Reading a Helical Surface: a Nanobody Against an Hpt Domain

How do you hold on to a surface made of helices, where oily side chains sit among acids and lysines? The oily patch rewards nonpolar contact, but every charge around it needs either a partner or some distance. That is the problem posed by our target, the Hpt domain-containing protein from Eisenbergiella tayi. The binder is a nanobody, a single antibody domain that reaches its target mainly through three loops, CDR1, CDR2 and CDR3. All the structures and all the binding outcomes here come from a structure prediction model; no assay has measured any of them.

Target sequence: MKFLKMVLKDTSFKDLCDAMEEQDYEKAFRAVHTLKGVLLNLGLTVQGRYAAALTEALRGRQENEEIKPLFTQLVSSYGEMCSAIKELAETSETGGIQNG
Starting nanobody sequence: EVKLVESGGGLVQPGGSLRLSCAASGSLSNFLAIGWYRQTPGKQRDLVADIVGGYKKNYGDSVKGRFTISRDNTKNTVYLQMNSLKPEDTAVYYCYGELFDLDEYWGQGTQVTVSS

Predicted structure:
């Protein structure tokens, strides 16, 4: 599956998570800006919209009250996407048994 | 290679408290998700709590308000503070980690017993 391989190879979400933990908002902006492009190019419009909103909140490279709620929304949506991808991969290989 | 080692399980009275620890062999920043599942005999493992992306904390419905997940990145350790324990919390508790490449790792489990 082409888009599965691209999602698994993309490091921008991990880079965003690292930057948010470090409170490095320049790094966070660059990571989420890249992630937005990746998500929209793959047609993941829900996740892409959350990434776009967070990109705008981070444009000033300073902490503000919008960043953490938007990051939480993106993380939740991205996690759901990852769960769906894993389910598809397992269904293709082993007949859909549960994770773990 | 990722390893997850649980500790802190044991016997506790109803209403009591217990803190579980999960030591990871590497940086916690490597995990998309890390946290705790529990299993009673004959049942599937159920989510107790996890942290996704280092920020989003999730809890199973039956433990909300009683359990708190936290982490210490300097010790590469995730904690589960369990308060107001009930007999139905008796289970084997497993540390669980999922990397950003979606590989999954499980600890060996630690028994928690709440005597009725």
């Amino acid at each position: 599956m082409k888009f599965l391989k691209m999602v698994l190879k993309d490091t921008s979400f991990k880079d965003l998570c690292d930057a948010m933990e470090e409170q490095d908002y320049e790094k966070a902006f660059r990571a989420v800006h890249t992630l937005k492009g990746v998500l929209l190019n793959l047609g993941l419009t829900v996740q892409g919209r959350y990434a776009a909103a967070l990109t705008e909140a981070l444009r000033g490279r300073q902490e503000n009250e919008e960043i953490k709620p938007l990051f939480t929304q993106l993380v939740s949506s991205y996690g759901e996407m990852c769960s769906a991808i894993k389910e598809l991969a397992e269904t293709s290989e082993t007949g859909g048994i549960q994770n773990g | 290679e990722v390893k997850l080692v649980e500790s802190g399980g044991g016997l506790v009275q109803p209403g009591g408290s217990l803190r579980l620890s999960c030591a990871a062999s590497g940086s916690l920043s490597n995990f998309l998700a890390i946290g705790w599942y529990r299993q009673t005999p004959g049942k599937q493992r159920d989510l107790v709590a996890d942290i996704v992306g280092g920020y989003k904390k999730n809890y199973g419905d039956s433990v909300k308000g009683r359990f708190t997940i936290s982490r210490d990145n300097t010790k590469n350790t995730v904690y589960l503070q369990m308060n107001s324990l009930k007999p139905e919390d008796t289970a084997v508790y497993y540390c669980y980690g999922e990397l950003f490449d979606l590989d999954e790792y499980w600890g060996q489990g630690t028994q928690v017993t709440v005597s009725s």

Numbering simply runs along each chain, so it does not follow an antibody scheme. In the starting model, the nanobody's F100, in CDR3, covers target residues F13, K14 and C17. L32 in CDR1 meets F13 and C82, and L102 in CDR3 meets L8, C82 and K86. In CDR2, V52 touches V75, Y55 lies against K68 and F71, and K56 reaches T72. Charge frames this core: binder E98 and E104 both pair with target K86, while framework residues R71 and N73 hold target E21. Substitutions are tried one candidate at a time, each on the best design so far, which I'll call the incumbent.

The first candidate carries N30→D, in CDR1. It comes out ahead in the prediction and becomes the incumbent. Residue 30 has only slight contact with target K14 before and after, but the new side chain is acidic and K14 is basic, so charge attraction may help. L102 also gains contact with V7.

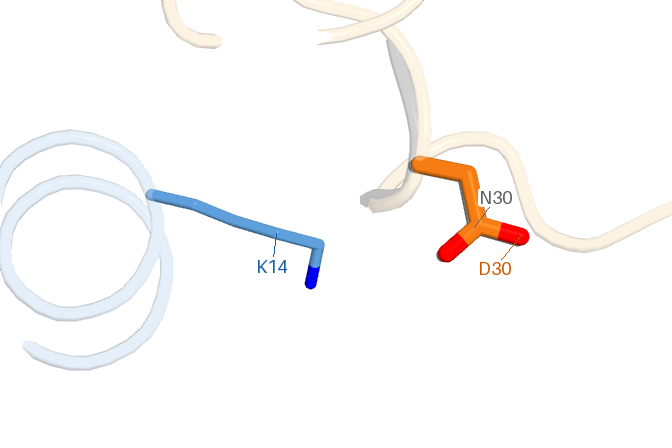
N30→D in close-up, with the old side chain in gray, the new one in orange and target residue K14 in blue. Here and below, any dashes link polar atoms that lie close in one sampled model; the text counts only contacts that most of the models share.

Next, F100→A, in CDR3. This is predicted to destabilize the complex severely, and the incumbent stays. The phenylalanine covers F13, K14 and C17; with alanine, the model gives no placement we can trust, so there are no new contacts to read. The likely reason is the loss of a large aromatic surface, which a single methyl group cannot replace.

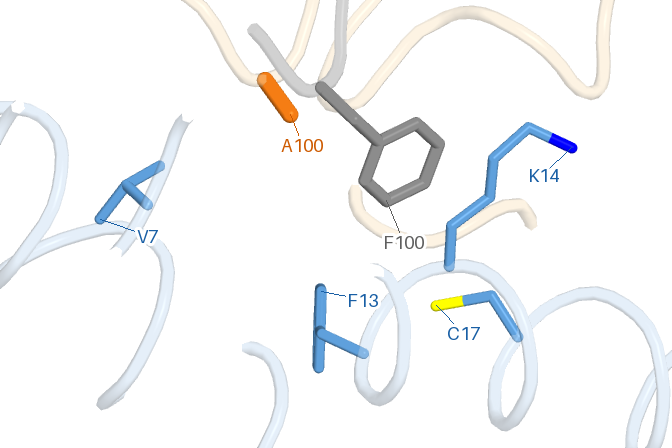
F100→A laid onto the earlier design's pose, with target residues V7, F13, K14 and C17.

Now CDR2, with Y55→D. Predicted affinity decreases sharply, and the substitution is dropped. The tyrosine lies against K68 and F71. Aspartate could in principle attract K68, yet the interface is no longer modelled with confidence. Presumably a small charged group is a poor neighbor for the aromatic F71.

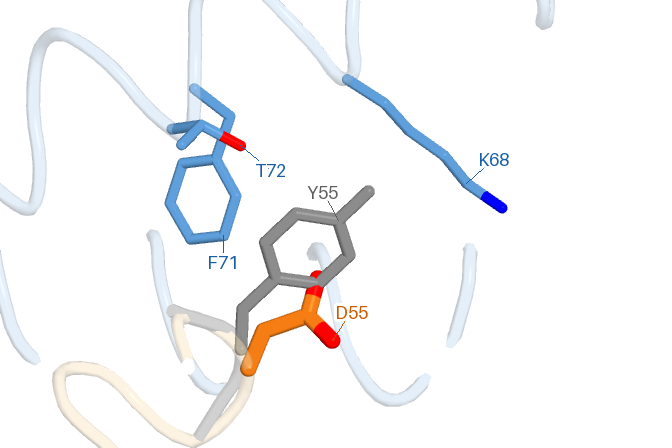
Y55→D laid onto the earlier design's pose, with target residues K68, F71 and T72.

One position along is K56→A. Predicted binding is unchanged, so the incumbent keeps its lysine. That lysine touches T72 and V75; alanine gives up T72 and keeps V75. The long, charged side chain seems to add little here, at least in this version of the design.

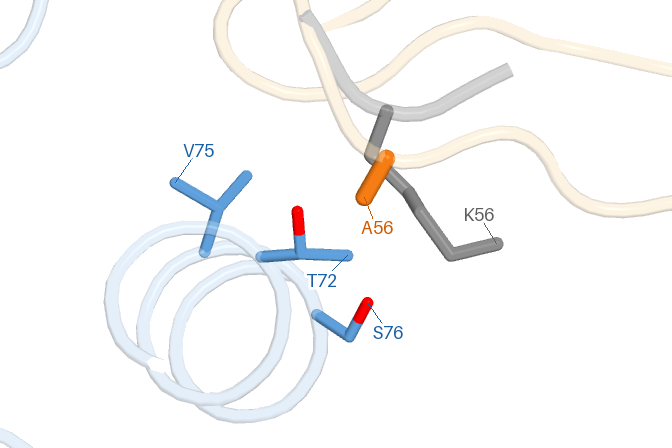
K56→A in close-up, with target residues T72, V75 and S76.

Back to CDR3 for L102→Y. This candidate falls far behind in the prediction, and leucine stays. L102 sits against V7, C82 and K86, and with tyrosine the model offers no dependable pose. Tyrosine is bulkier than leucine and carries a polar hydroxyl, so it may simply not suit the space leucine fills.

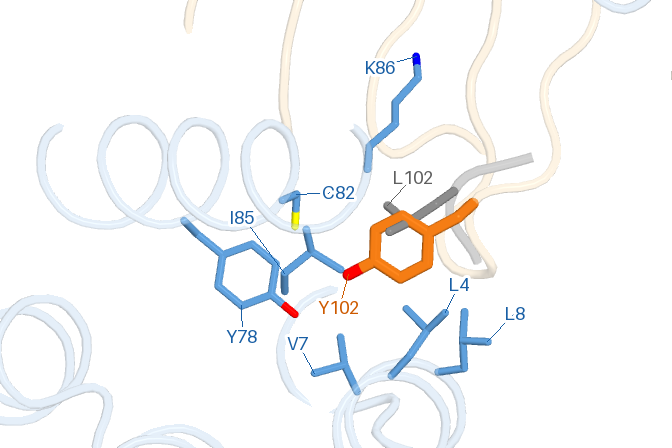
L102→Y in close-up, with target residues including V7, L8, C82 and K86.

In CDR1, the candidate is L32→D. It is predicted to weaken the complex greatly, and it is not carried forward. Leucine meets F13 and C82, a largely nonpolar pair. Aspartate brings a negative charge with no basic partner among those contacts, which probably explains why the predicted interface loses its definition.

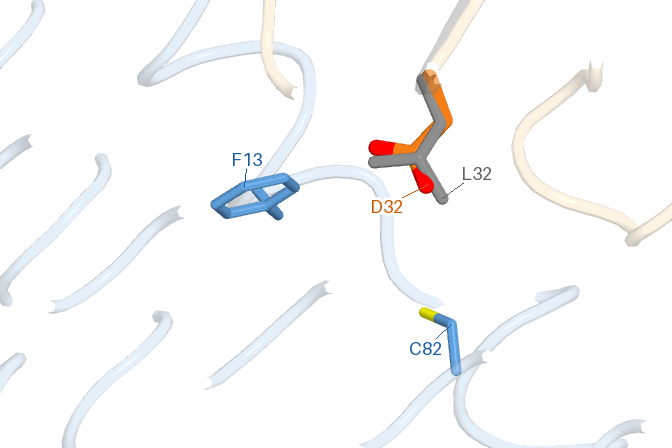
L32→D laid onto the earlier design's pose, with target residues F13 and C82.

Position 102 again, this time L102→W. Predicted binding is much reduced, and the incumbent remains. Leucine's contacts with V7, C82 and K86 are replaced by no reliable arrangement. Tryptophan is largely nonpolar, so oiliness alone does not seem to be enough; its greater size is the plausible difficulty.

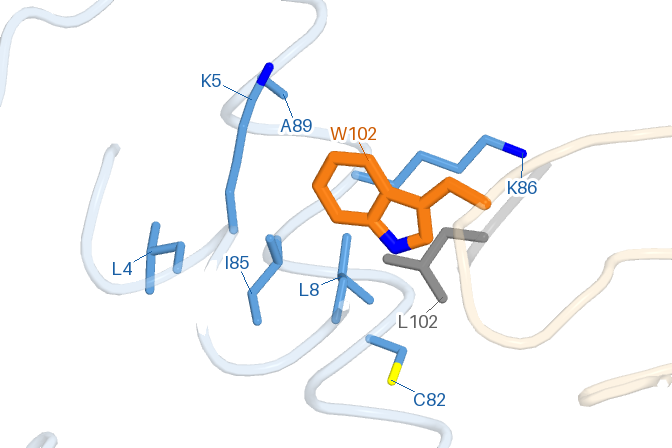
L102→W in close-up, with target residues including L8, C82, I85 and K86.

The next candidate pairs two substitutions, S29→K in CDR1 + D101→P in CDR3. Together they come out far behind in the prediction, and neither is kept. S29 only grazes K14 and D18, and D101 only grazes L8, so there is little contact to lose. Proline does restrict a backbone, which may matter in a loop, but the pair was never separated and neither change can be singled out.

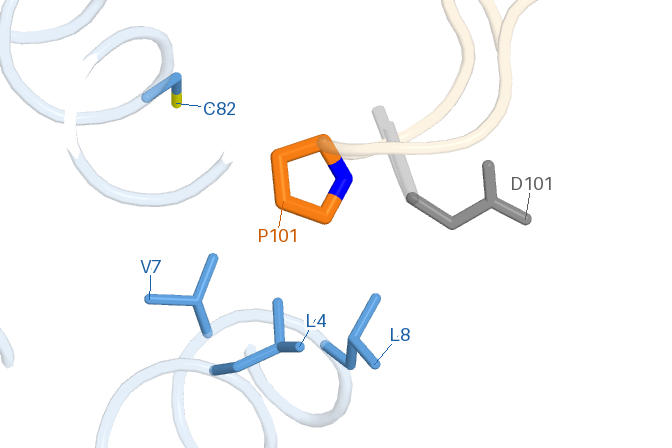
The D101→P half of the pair in close-up, with target residues L4, V7, L8 and C82.

What about a gentler change at the aromatic position, F100→L? Predicted affinity still drops steeply, and phenylalanine stays. Leucine is nonpolar too, but it is smaller and has no ring, and the model does not settle on a credible pose over F13, K14 and C17. Set beside alanine's result, this suggests that the aromatic bulk itself matters.

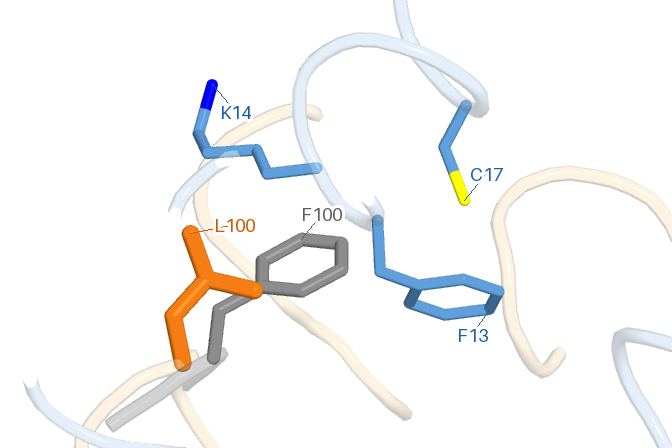
F100→L laid onto the earlier design's pose, with target residues F13, K14 and C17.

We return to CDR2 with Y55→V. This one is predicted to stabilize the complex by a large margin, and it becomes the incumbent. Valine leaves K68, keeps F71 and adds V75, while its neighbor K56 gains S76. A compact nonpolar side chain probably suits this oily spot. The gain comes even though binder E104 now lies close to target E90, a like charge.

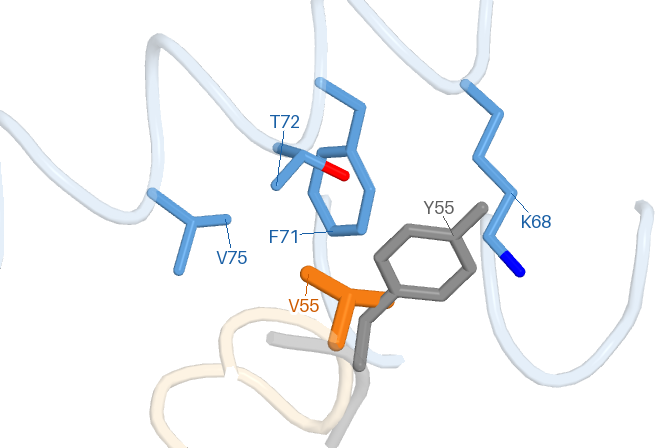
Y55→V in close-up, with target residues K68, F71, T72 and V75.

With valine in place, the candidate is K56→G. It falls far behind in the prediction, and K56 stays. The lysine now touches T72 and S76; with glycine, no trustworthy interface emerges. Alanine was tolerated here in an earlier background. Glycine lacks even alanine's methyl group and makes a loop more flexible, which may be the difference.

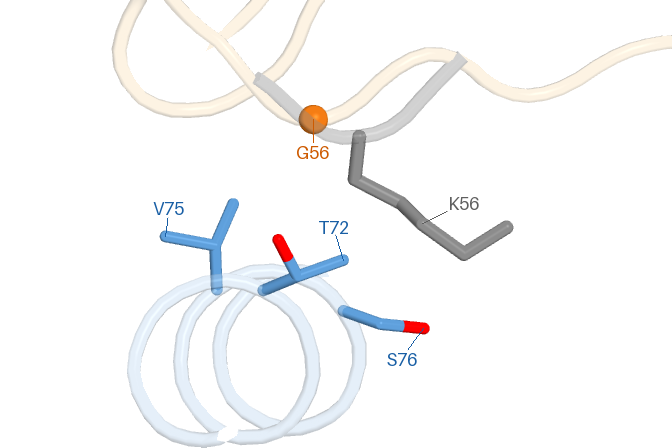
K56→G in close-up, with target residues T72, V75 and S76.

Another pair follows: S29→R in CDR1 + E98→R in CDR3. Predicted binding is improved, and both substitutions join the incumbent. R29 lies against E21 and forms a salt bridge with E22, while R98 gives up E98's salt bridge with K86 for a hydrogen bond to S83. Elsewhere, D30 now pairs with K14, and the backbone of L102 hydrogen-bonds to K86. Y96 loses its hydrogen bond to K86, and E104 loses its salt bridge there. Opposite charges meeting at E22 offer a reasonable explanation, but the two arginines arrive together and the credit cannot be divided.

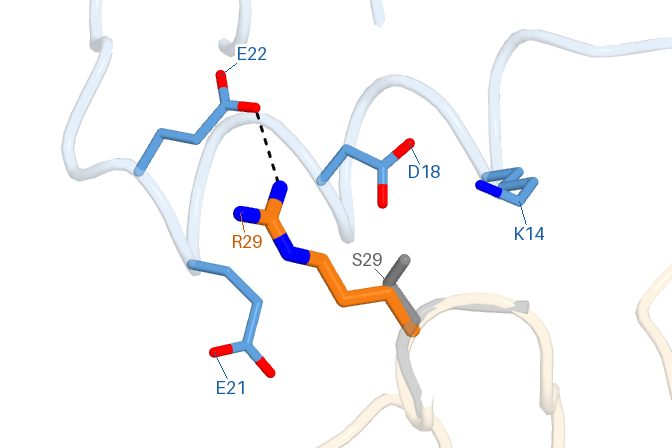
The S29→R half of the pair in close-up, with target residues K14, D18, E21 and E22.

In CDR3 comes E104→L. It comes out behind in the prediction, by a clear but not drastic margin, and is set aside. E104 touches K86 but sits near the like charge of E90, so removing the acid might look attractive. Yet L104 finds no steady contact, and the hydrogen bonds from R98 to S83 and from L102's backbone to K86 disappear too. Perhaps the attraction to K86 outweighs the discomfort near E90.

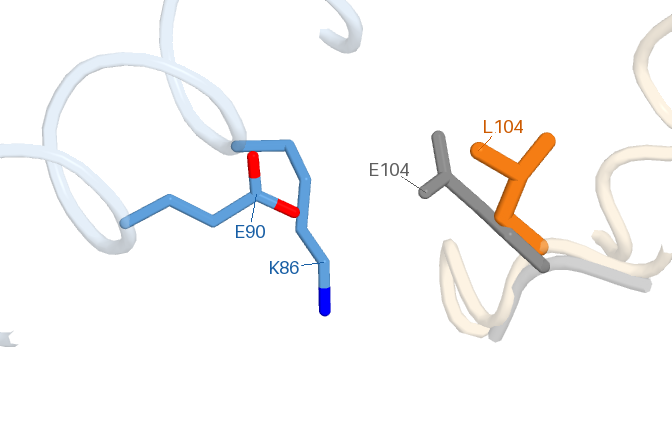
E104→L in close-up, with target residues K86 and E90.

A very small change comes next, G53→S in CDR2. It is predicted to destabilize the complex badly, and glycine stays. G53 skims C17, F71 and V75. Serine makes firmer contact with V75, but binder L32 loses F13. The added size may disturb the fit nearby: one contact gained does not make up for the rest.

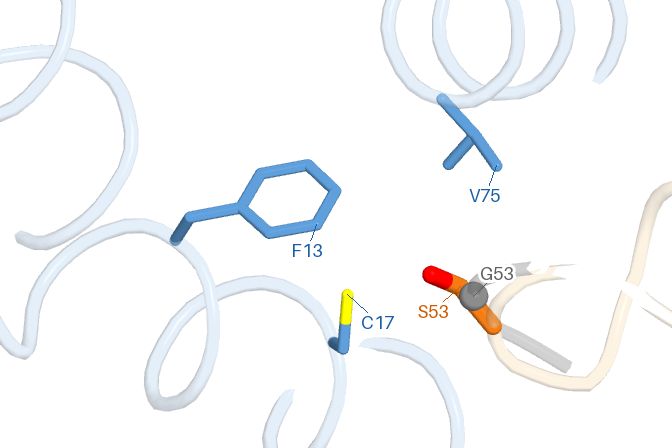
G53→S in close-up, with target residues F13, C17 and V75.

At the CDR1 leucine, the candidate is L32→T. Predicted affinity falls heavily, and the incumbent is unchanged. Threonine carries no charge, unlike the aspartate tried earlier, but the pose against F13 and C82 is again too uncertain to use. Both replacements are more polar than leucine, which fits a need for a nonpolar side chain here.

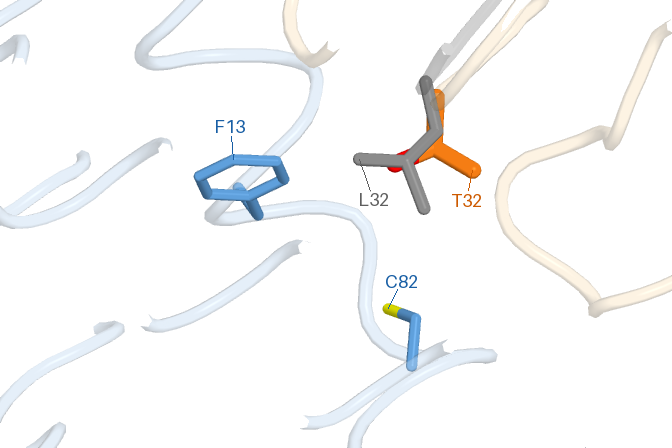
L32→T in close-up, with target residues F13 and C82.

Threonine also goes in at the CDR3 leucine, as L102→T. This too lands far behind in the prediction and is not adopted. Here the contacts do not explain much: C82, K86 and the backbone hydrogen bond to K86 all remain, and L8 takes the place of V7. Threonine's smaller, more polar side chain may fill the site less well, but that is only an inference.

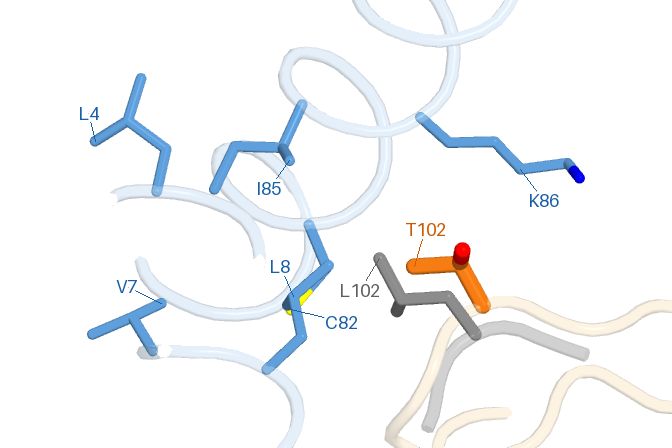
L102→T in close-up, with target residues including V7, L8, C82 and K86.

The last candidate combines V55→R in CDR2 + R98→E in CDR3. Predicted binding is greatly reduced, and the incumbent stands. V55's contacts with F71 and V75 and R98's hydrogen bond to S83 give way to no confident arrangement. A charge at 55 again looks ill-suited to oily neighbors, and E98 was present in earlier incumbents. Still, the two changes were not tested apart, so the blame stays shared.

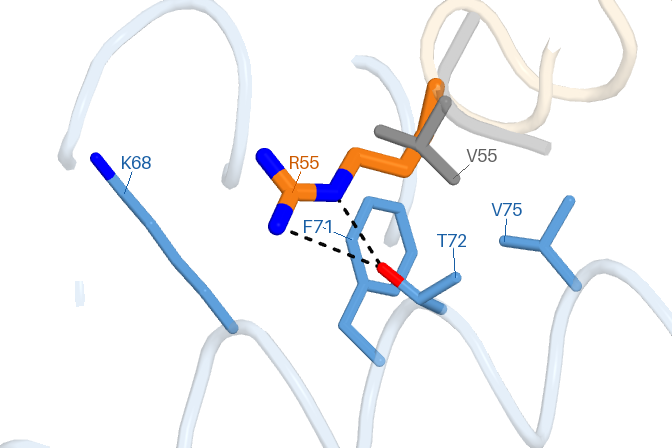
The V55→R half of the pair in close-up, with target residues K68, F71, T72 and V75.

So the overall best is the incumbent carrying N30→D, Y55→V, S29→R and E98→R, predicted to bind far better than the starting nanobody.

Final nanobody sequence: EVKLVESGGGLVQPGGSLRLSCAASGSLRDFLAIGWYRQTPGKQRDLVADIVGGVKKNYGDSVKGRFTISRDNTKNTVYLQMNSLKPEDTAVYYCYGRLFDLDEYWGQGTQVTVSS

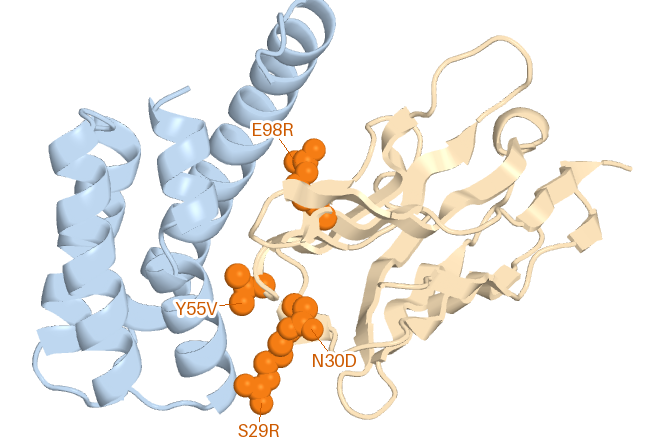
The whole final complex, with the target in pale blue, the binder in pale orange and the side chains that differ from the start as orange spheres.

What does this target want from a binder? The predictions favor a nonpolar core. Position 100 wants a full aromatic ring over F13, K14 and C17, since both alanine and leucine fall far short. Position 32 wants a nonpolar side chain against F13 and C82, not aspartate or threonine. Position 102 wants leucine itself: tyrosine, tryptophan and threonine all do much worse. Position 55 favors compact valine beside F71 and V75. Aspartate does badly there, and arginine does too, though only in a pair.

The rest of CDR2 needs restraint. Keep glycine at 53, and avoid glycine at 56, where lysine works and alanine once matched it. Around the rim, match charges: an acid at 30 near K14, an acid at 104 near K86, and, more tentatively because they came together, arginines at 29 and 98 facing E22 and S83. V52, R71 and N73 also make contacts in the final model, but they were never varied, so their importance remains open.